# Mutating a minibinder against an Apc4 WD40 domain protein

Our target is the anaphase-promoting complex subunit 4 WD40 domain-containing protein of Agaricus bisporus var. burnettii.

Target sequence: MLEYRPARRLDLVDKACRVRCVMFSPDGNFLAAGIDDEVVVWSTSSWSIQFVQQSPSRVLSLAWEGLDQLYFGSENGVLTTVIVSEKEFVTTCFCASQKPIEYIAVHRQTGYMALGGEDEVTIWKSNFSSYWGAPGK

Starting minibinder: MVDISDILGKTAEEAIEFLKEYAEENGLDFELARNDEGNLVATLSKDEDYLIYFVLVDGDRVIEVRQKIR

Co-folded model of the target and the binder:
Amino acid sequence: MLEYRPARRLDLVDKACRVRCVMFSPDGNFLAAGIDDEVVVWSTSSWSIQFVQQSPSRVLSLAWEGLDQLYFGSENGVLTTVIVSEKEFVTTCFCASQKPIEYIAVHRQTGYMALGGEDEVTIWKSNFSSYWGAPGK
Amino acid sequence: MVDISDILGKTAEEAIEFLKEYAEENGLDFELARNDEGNLVATLSKDEDYLIYFVLVDGDRVIEVRQKIR
């Protein structure tokens, strides 16, 4: 049986904040957390904050796609994508639902993304081409 | 910094005014153009740092916002 013990506590600046979701990156090198209306990402090697991203409303869900792309869903139905490259930090948002986005699941091999909430599951398909000549920048 | 979600649902005119006001309040240069796809591109800059906003509009409303930071 796998047992767990306390190893580290990450102190938040605002003691009145509420963390609603956490998720390690696929390689375990980063931890993302939805804290009120912000997403905070720590390095797991230094436990220093790598970035903080504002959300349109309470962050309810997180999902990583690979090592450089983070999705988060908010209470007002907006889906936000953060992409970090060597020279750019790209953030995209759009209204994916009229209802809270409580769950996000990503299947990178197929390009499917599932969004879940109160009474719906919606499936999104990436139109991403393998041709890199026109990435969103 | 502008929370790009504050632009969603605004009219294109409201979004441009919002970004212009932000630039003025923060001492940033403001430039507006359209790209080849017809999207509004607002560039807010100071010295070598800049923020680029791509604003996709359907009818008269903003339906998607993309921000690049360099």
């Amino acid at each position: 049986m796998l047992e767990y013990r306390p190893a580290r506590r990450l102190d938040l600046v605002d003691k009145a904040c509420r963390v609603r979701c956490v998720m390690f990156s696929p390689d375990g090198n980063f931890l993302a957390a939805g804290i009120d209306d912000e997403v905070v990402v720590w390095s797991t090697s230094s436990w220093s904050i790598q970035f903080v991203q504002q959300s349109p409303s309470r962050v309810l869900s997180l999902a990583w796609e690979g090592l450089d792309q983070l999705y988060f869903g908010s209470e007002n139905g907006v889906l936000t994508t953060v992409i970090v490259s060597e020279k750019e930090f790209v953030t995209t948002c759009f209204c994916a639902s009229q209802k809270p986005i409580e769950y996000i699941a990503v299947h990178r091999q197929t390009g499917y993304m599932a969004l879940g909430g109160e009474d719906e599951v919606t499936i999104w398909k990436s139109n991403f081409s393998s041709y890199w000549g026109a990435p969103g920048k | 910094m502008v929370d790009i979600s504050d632009i969603l649902g605004k009219t294109a005119e409201e979004a441009i005014e919002f970004l212009k006001e932000y630039a003025e309040e923060n001492g940033l240069d403001f430039e507006l153009a359209r790209n080849d796809e017809g999207n509004l591109v607002a560039t807010l800059s100071k010295d070598e740092d800049y923020l680029i906003y791509f604003v996709l509009v359907d009818g008269d409303r903003v339906i998607e916002v993309r921000q690049k930071i360099r």

Every structure and outcome here comes from computation, and none from measurement.

Round 1. With the starting design as our reference, we begin with p.Ile4Met, in a binder loop where isoleucine rests against the target's Thr91, Thr92 and Cys93. The predicted effect is neutral, and the reference stays. The variant cannot be placed reliably on the target, so we cannot say what methionine touches.

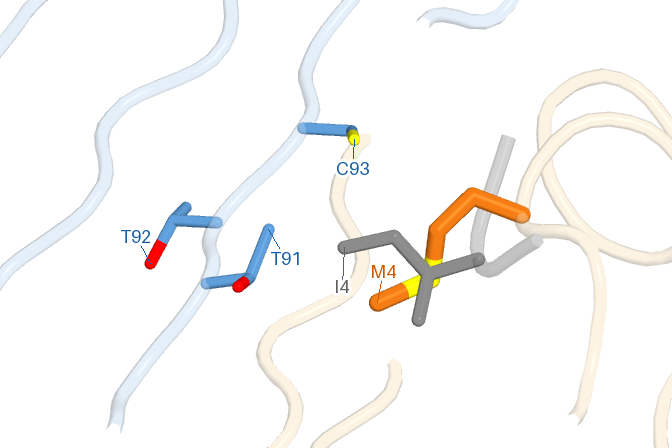
Binder mutation p.Ile4Met beside target Thr91, Thr92 and Cys93, with the old side chain gray, the new one orange and target residues blue. Each close-up shows one of several predicted models, with close polar atoms joined by dashes; only those that persist from model to model count as bonds in the text.

Round 2. Next come p.Asp3Leu and p.Val65Leu. The binder's loop residue Asp3 grazes target Gln54, Ser55 and Pro56, while its Val65, on the fourth strand, hydrogen-bonds backbone to backbone with target Cys93. The pair has a negative predicted effect and is dropped. With no dependable model of this complex, the cause remains open.

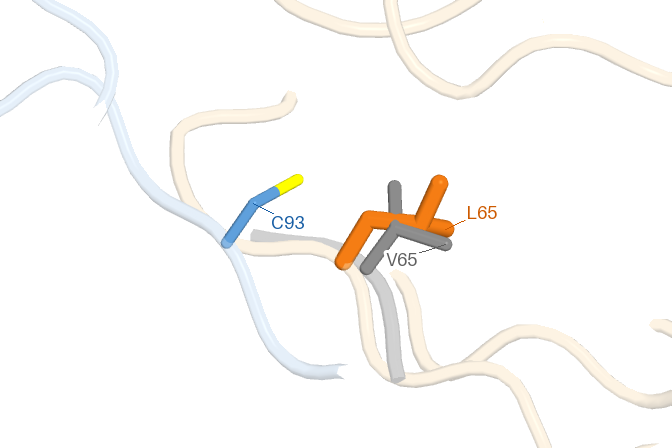
Binder mutation p.Val65Leu beside target Cys93.

Round 3. Now consider p.Ser5Tyr, in the binder's opening loop, where serine touches target Pro56. The predicted effect is strongly positive, and this becomes the reference. Tyrosine lies against target Gln54, Ser55, Pro56, Val78, Thr80 and Cys93, hydrogen-bonding to Thr80 and the Gln54 backbone. Nearby, binder Leu8 gains contact with target Cys95, and binder Ile4 loses target Thr92. The ring probably fills space that serine leaves empty, with hydrogen bonds holding it in place.

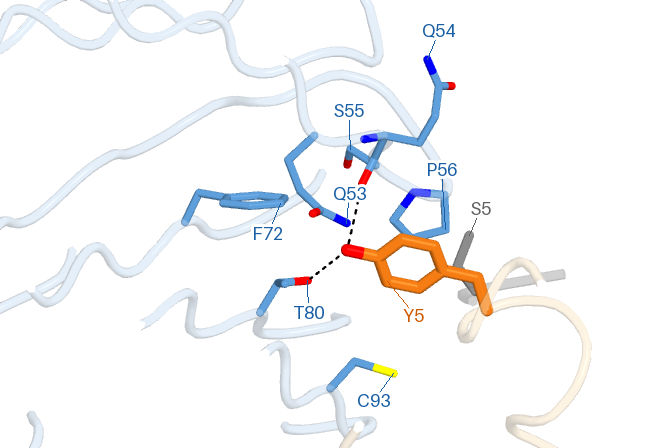
Binder mutation p.Ser5Tyr among target residues including Gln54, Pro56, Thr80 and Cys93.

Round 4. We combine p.Tyr5Phe, at the binder tyrosine bonded to target Gln54 and Thr80, with p.Val65Tyr, at the valine paired with target Cys93. Here the predicted effect is strongly negative, and we keep neither. No trustworthy placement emerges. Losing the hydroxyl at position 5 could be responsible, as could crowding at position 65.

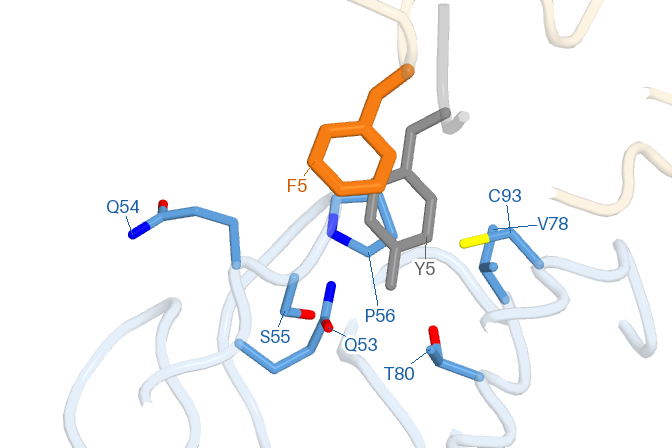
Binder mutation p.Tyr5Phe among target residues including Gln54, Pro56, Val78 and Thr80.

Round 5. This round brings p.Leu8Asn and p.Arg70Pro. The binder's loop residue Leu8 nestles against target Val78, Phe94 and Cys95, and its terminal Arg70 forms a salt bridge with target Glu88. A large negative predicted effect leaves the reference unchanged. The new arrangement is uncertain, but polar asparagine plausibly suits that greasy patch poorly, and proline cannot form a salt bridge.

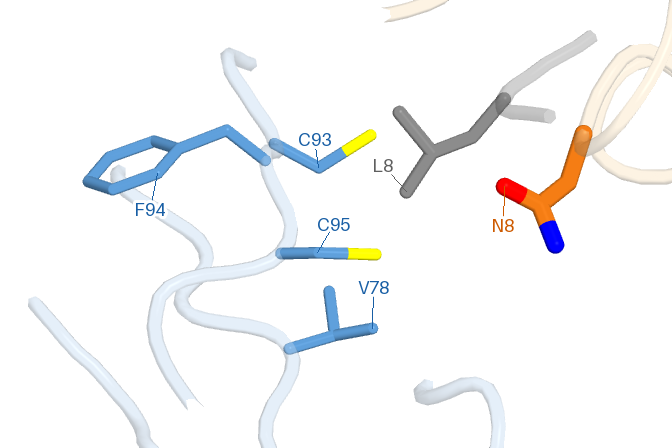
Binder mutation p.Leu8Asn, with the variant overlaid on the earlier design's pose, near target Val78, Cys93, Phe94 and Cys95.

Round 6. Take p.Tyr5Thr with p.Ile69Arg. Binder Tyr5 spans the patch around target Pro56 and Thr80, and binder Ile69 pairs its backbone with that of target Phe89. The predicted effect is sharply negative, so both are discarded. Arginine preserves the pairing and also leans on Phe89, whereas threonine reaches only Pro56. The shrunken contact at position 5 is the likelier cause, though the mutations are not separated.

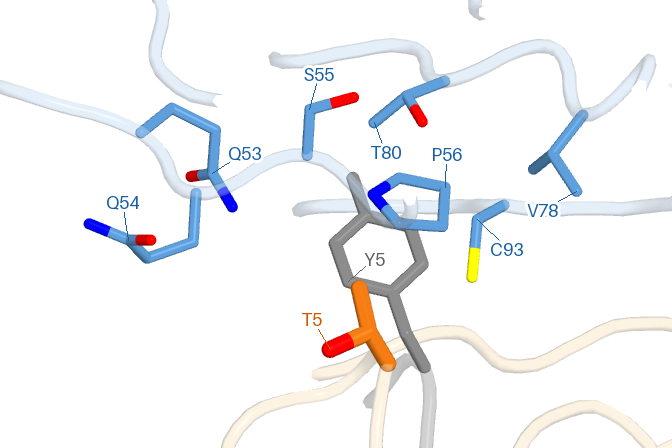
Binder mutation p.Tyr5Thr among target residues including Gln54, Pro56, Thr80 and Cys93.

Round 7. We turn to p.Asp36Lys and p.Val65Asn. The binder's loop residue Asp36 has no lasting contact with the target, and its Val65 pairs with target Cys93. Their predicted effect is strongly negative, and the reference stands. Lysine finds no partner and asparagine keeps the backbone bond, but the binder shifts on the target. Asparagine favors strands less than valine does and may loosen this one, although the charge reversal could also matter.

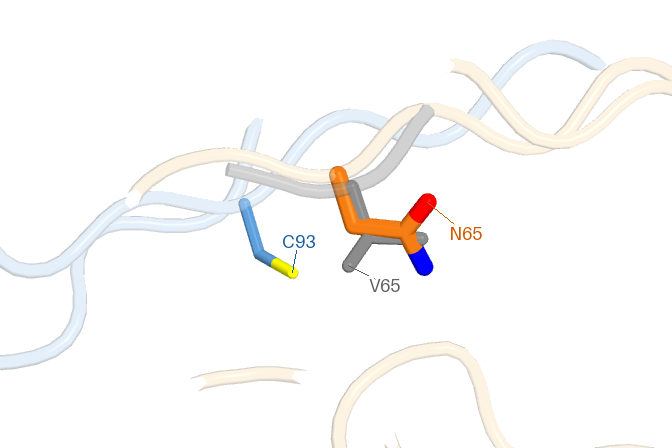
Binder mutation p.Val65Asn beside target Cys93.

Round 8. On its own, p.Tyr5Asn replaces the binder ring that reaches from target Gln54 across to Val78, Thr80 and Cys93. We get a large negative predicted effect and retain tyrosine. Asparagine touches target Pro56 and hydrogen-bonds to its backbone. Binder Ile4 trades target Thr91 for Pro56, and binder Ile63 gains a backbone bond with target Cys95. These additions apparently cannot replace the ring's broad coverage.

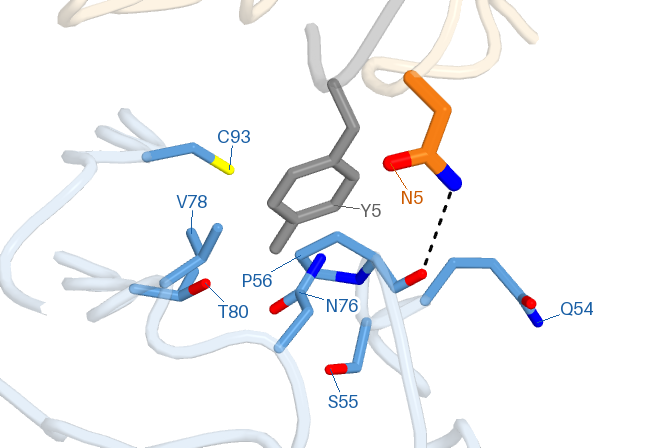
Binder mutation p.Tyr5Asn among target residues including Gln54, Pro56, Val78 and Thr80.

Round 9. Here we have p.Leu40Pro and p.Lys68Ile. Leu40, on the binder's second strand, makes no consistent target contact, while Lys68, on its fourth, lies against target Val90. The predicted effect is positive, and both mutations enter the reference. Isoleucine contacts target Glu88 as well as Val90, and proline stays out of the interface. Binder Tyr5 stops packing against target Thr80 but keeps the hydrogen bond. A branched, strand-favoring hydrophobe may suit the Val90 surface better than lysine, though we cannot exclude a contribution from proline.

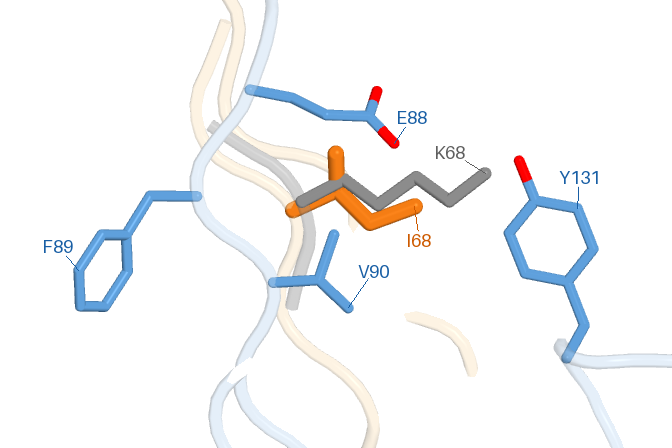
Binder mutation p.Lys68Ile near target Glu88, Phe89, Val90 and Tyr131.

Round 10. Now p.Tyr5Phe accompanies p.Asn35Arg. Binder Tyr5 hydrogen-bonds to target Gln54 and Thr80, and Asn35, on the binder's first strand, brushes target Trp132. The predicted effect proves strongly negative, and neither is kept. Arginine likewise only brushes Trp132. Phenylalanine loses the hydrogen bonds and settles against target Thr91 and Cys93, suggesting that tyrosine's hydroxyl helps position the ring.

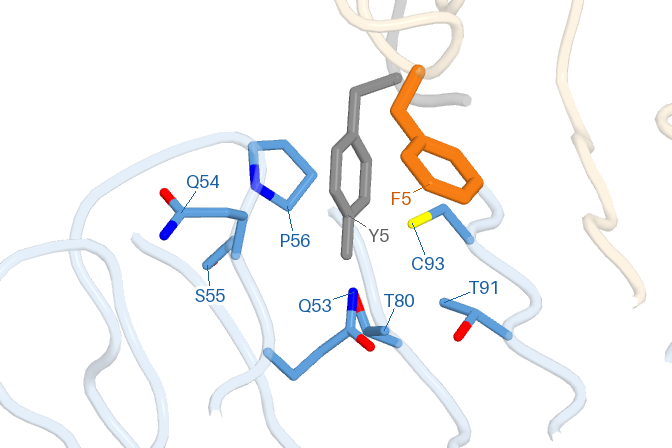
Binder mutation p.Tyr5Phe among target residues including Gln54, Thr80, Thr91 and Cys93.

Round 11. Our next pair is p.Glu37Thr and p.Glu64Met. The binder's loop residue Glu37 has no regular target partner, and its Glu64, on the fourth strand, rests on target Thr92 and Phe94. Together they have a positive predicted effect, giving a new reference. Threonine hydrogen-bonds to the backbone of target Tyr131, while methionine keeps the old contacts and adds target Trp132. Methionine probably suits these aromatic neighbors better than a charged group, but either mutation could supply the gain.

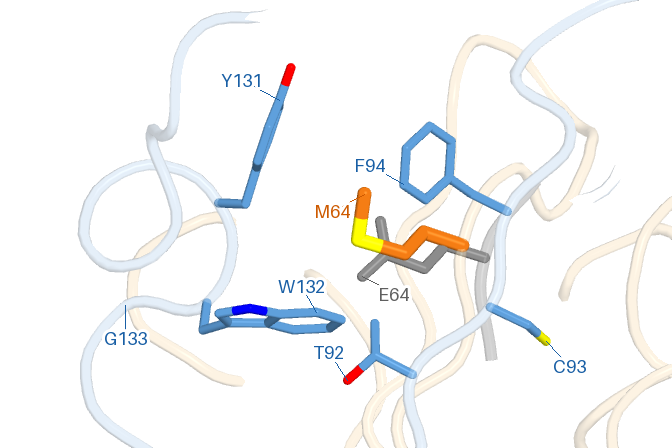
Binder mutation p.Glu64Met among target residues including Thr92, Phe94, Tyr131 and Trp132.

Round 12. On the binder's first strand, p.Arg34Tyr replaces an arginine that just reaches target Lys137. The predicted effect is negligible, so arginine remains. Tyrosine makes no persistent contact, which suggests that this position contributes little to the interface.

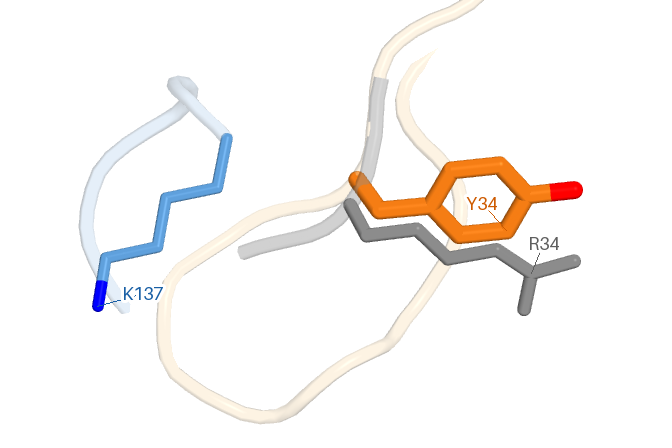
Binder mutation p.Arg34Tyr near target Lys137.

Round 13. In the binder's first helix, p.Ile16Val shortens a side chain that sits away from the target. We see a neutral predicted effect and keep the reference. Valine is also clear of the target, and the fold presumably tolerates the trim.

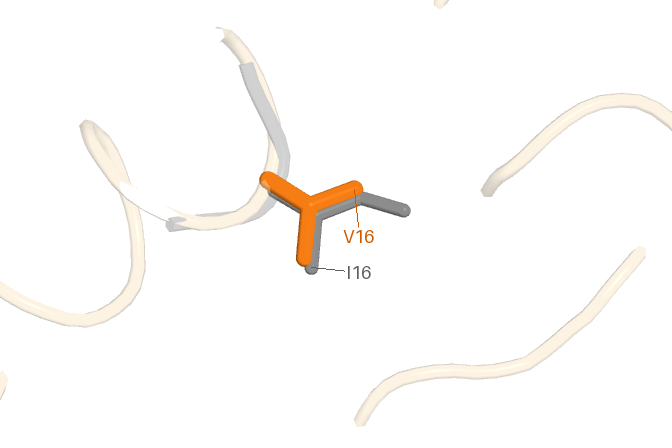
Binder mutation p.Ile16Val, with no target residue near enough to draw.

Round 14. Consider p.Leu8Tyr with p.Ile68Leu. Binder Leu8 now touches target Val78, Cys93 and Phe94, and binder Ile68 touches target Glu88 and Val90. The predicted effect is negative by a wide margin, and both are set aside. Tyrosine contacts target Cys93, Phe94 and Cys95 and hydrogen-bonds to the Cys95 backbone, but loses Val78. Leucine keeps the partners of position 68, and binder Ile69 gains packing against target Phe89. Losing Val78, or leucine's weaker strand preference, may matter, but the contacts give no clear explanation.

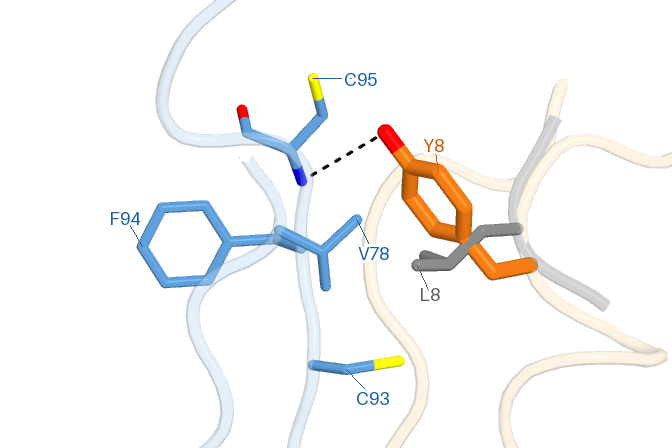
Binder mutation p.Leu8Tyr beside target Val78, Cys93, Phe94 and Cys95.

Round 15. Both p.Leu51Glu and p.Val57Ala fall on the binder's third strand, at residues without stable target contacts. Their predicted effect is strongly negative, so the reference holds. Neither new side chain engages the target. Binder Leu8 and Ile63 pick up contacts with target Cys95, while binder Arg66 loses its hydrogen bond to target Thr92. The mutations may disturb the binder's own packing and alter the interface indirectly.

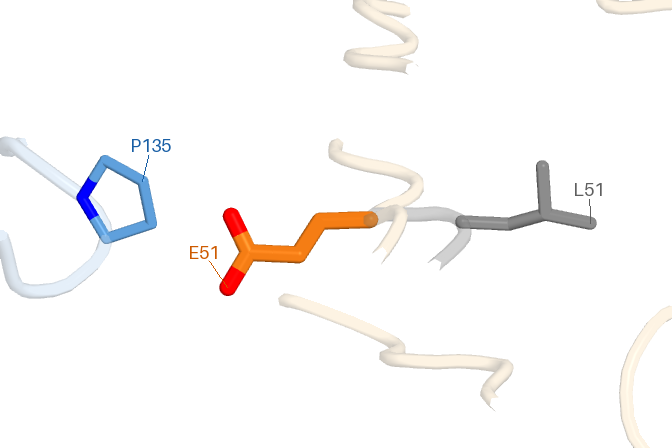
Binder mutation p.Leu51Glu near target Pro135, with the old binder overlaid on the new pose.

Round 16. We pair p.Leu19Val with p.Arg70Asn. Leu19, in the binder's first helix, lies outside the interface, and binder Arg70 forms the salt bridge with target Glu88. The predicted effect is neutral, and neither is carried forward. Valine stays off the target, asparagine skims target Lys87, and binder Tyr50 gains a hydrogen bond to target Glu88. The salt bridge seems dispensable, perhaps because that bond compensates.

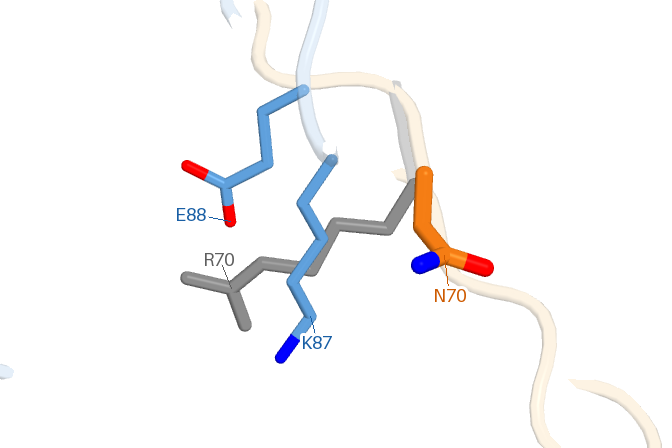
Binder mutation p.Arg70Asn near target Lys87 and Glu88.

The best design is therefore the reference from round 11, carrying p.Ser5Tyr, p.Glu37Thr, p.Leu40Pro, p.Glu64Met and p.Lys68Ile. Relative to the start, the predicted effect is strongly positive, and the interface is modelled with confidence.

Final sequence: MVDIYDILGKTAEEAIEFLKEYAEENGLDFELARNDTGNPVATLSKDEDYLIYFVLVDGDRVIMVRQIIR

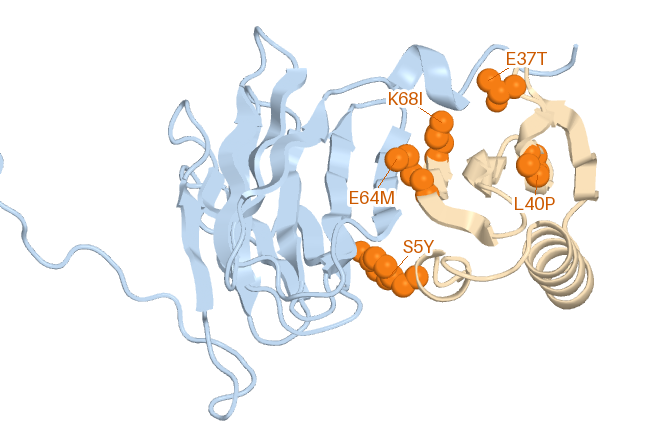
The whole final complex, with the target pale blue, the binder pale orange and side chains that differ from the start as orange spheres.

So what does this target want? The predictions favor a binder strand whose Val65, Gln67 and Ile69 pair backbones with target Cys93, Thr91 and Phe89. Beside it, the clearest preference is tyrosine at binder position 5, combining a broad ring with hydrogen bonds to target Gln54 and Thr80, flanked by the aliphatic Ile4 and Leu8.

They also favor hydrophobic side chains along that strand, with binder Met64 against target Phe94 and Trp132 and binder Ile68 against target Val90, plus a small polar Thr37 in the binder reaching the backbone of target Tyr131. Each of these arrives in a pair of mutations, so individual credit is uncertain. Binder Asn35, Phe54, Leu56 and Arg66 complete the modelled surroundings of target Trp132.

Above all, the predictions advise against small polar residues at binder position 5. On evidence from paired mutations, they also disfavor phenylalanine there, asparagine or tyrosine at 8, leucine, tyrosine or asparagine at 65, and stripping hydrophobic bulk from 51 and 57, even though those positions lie outside the interface.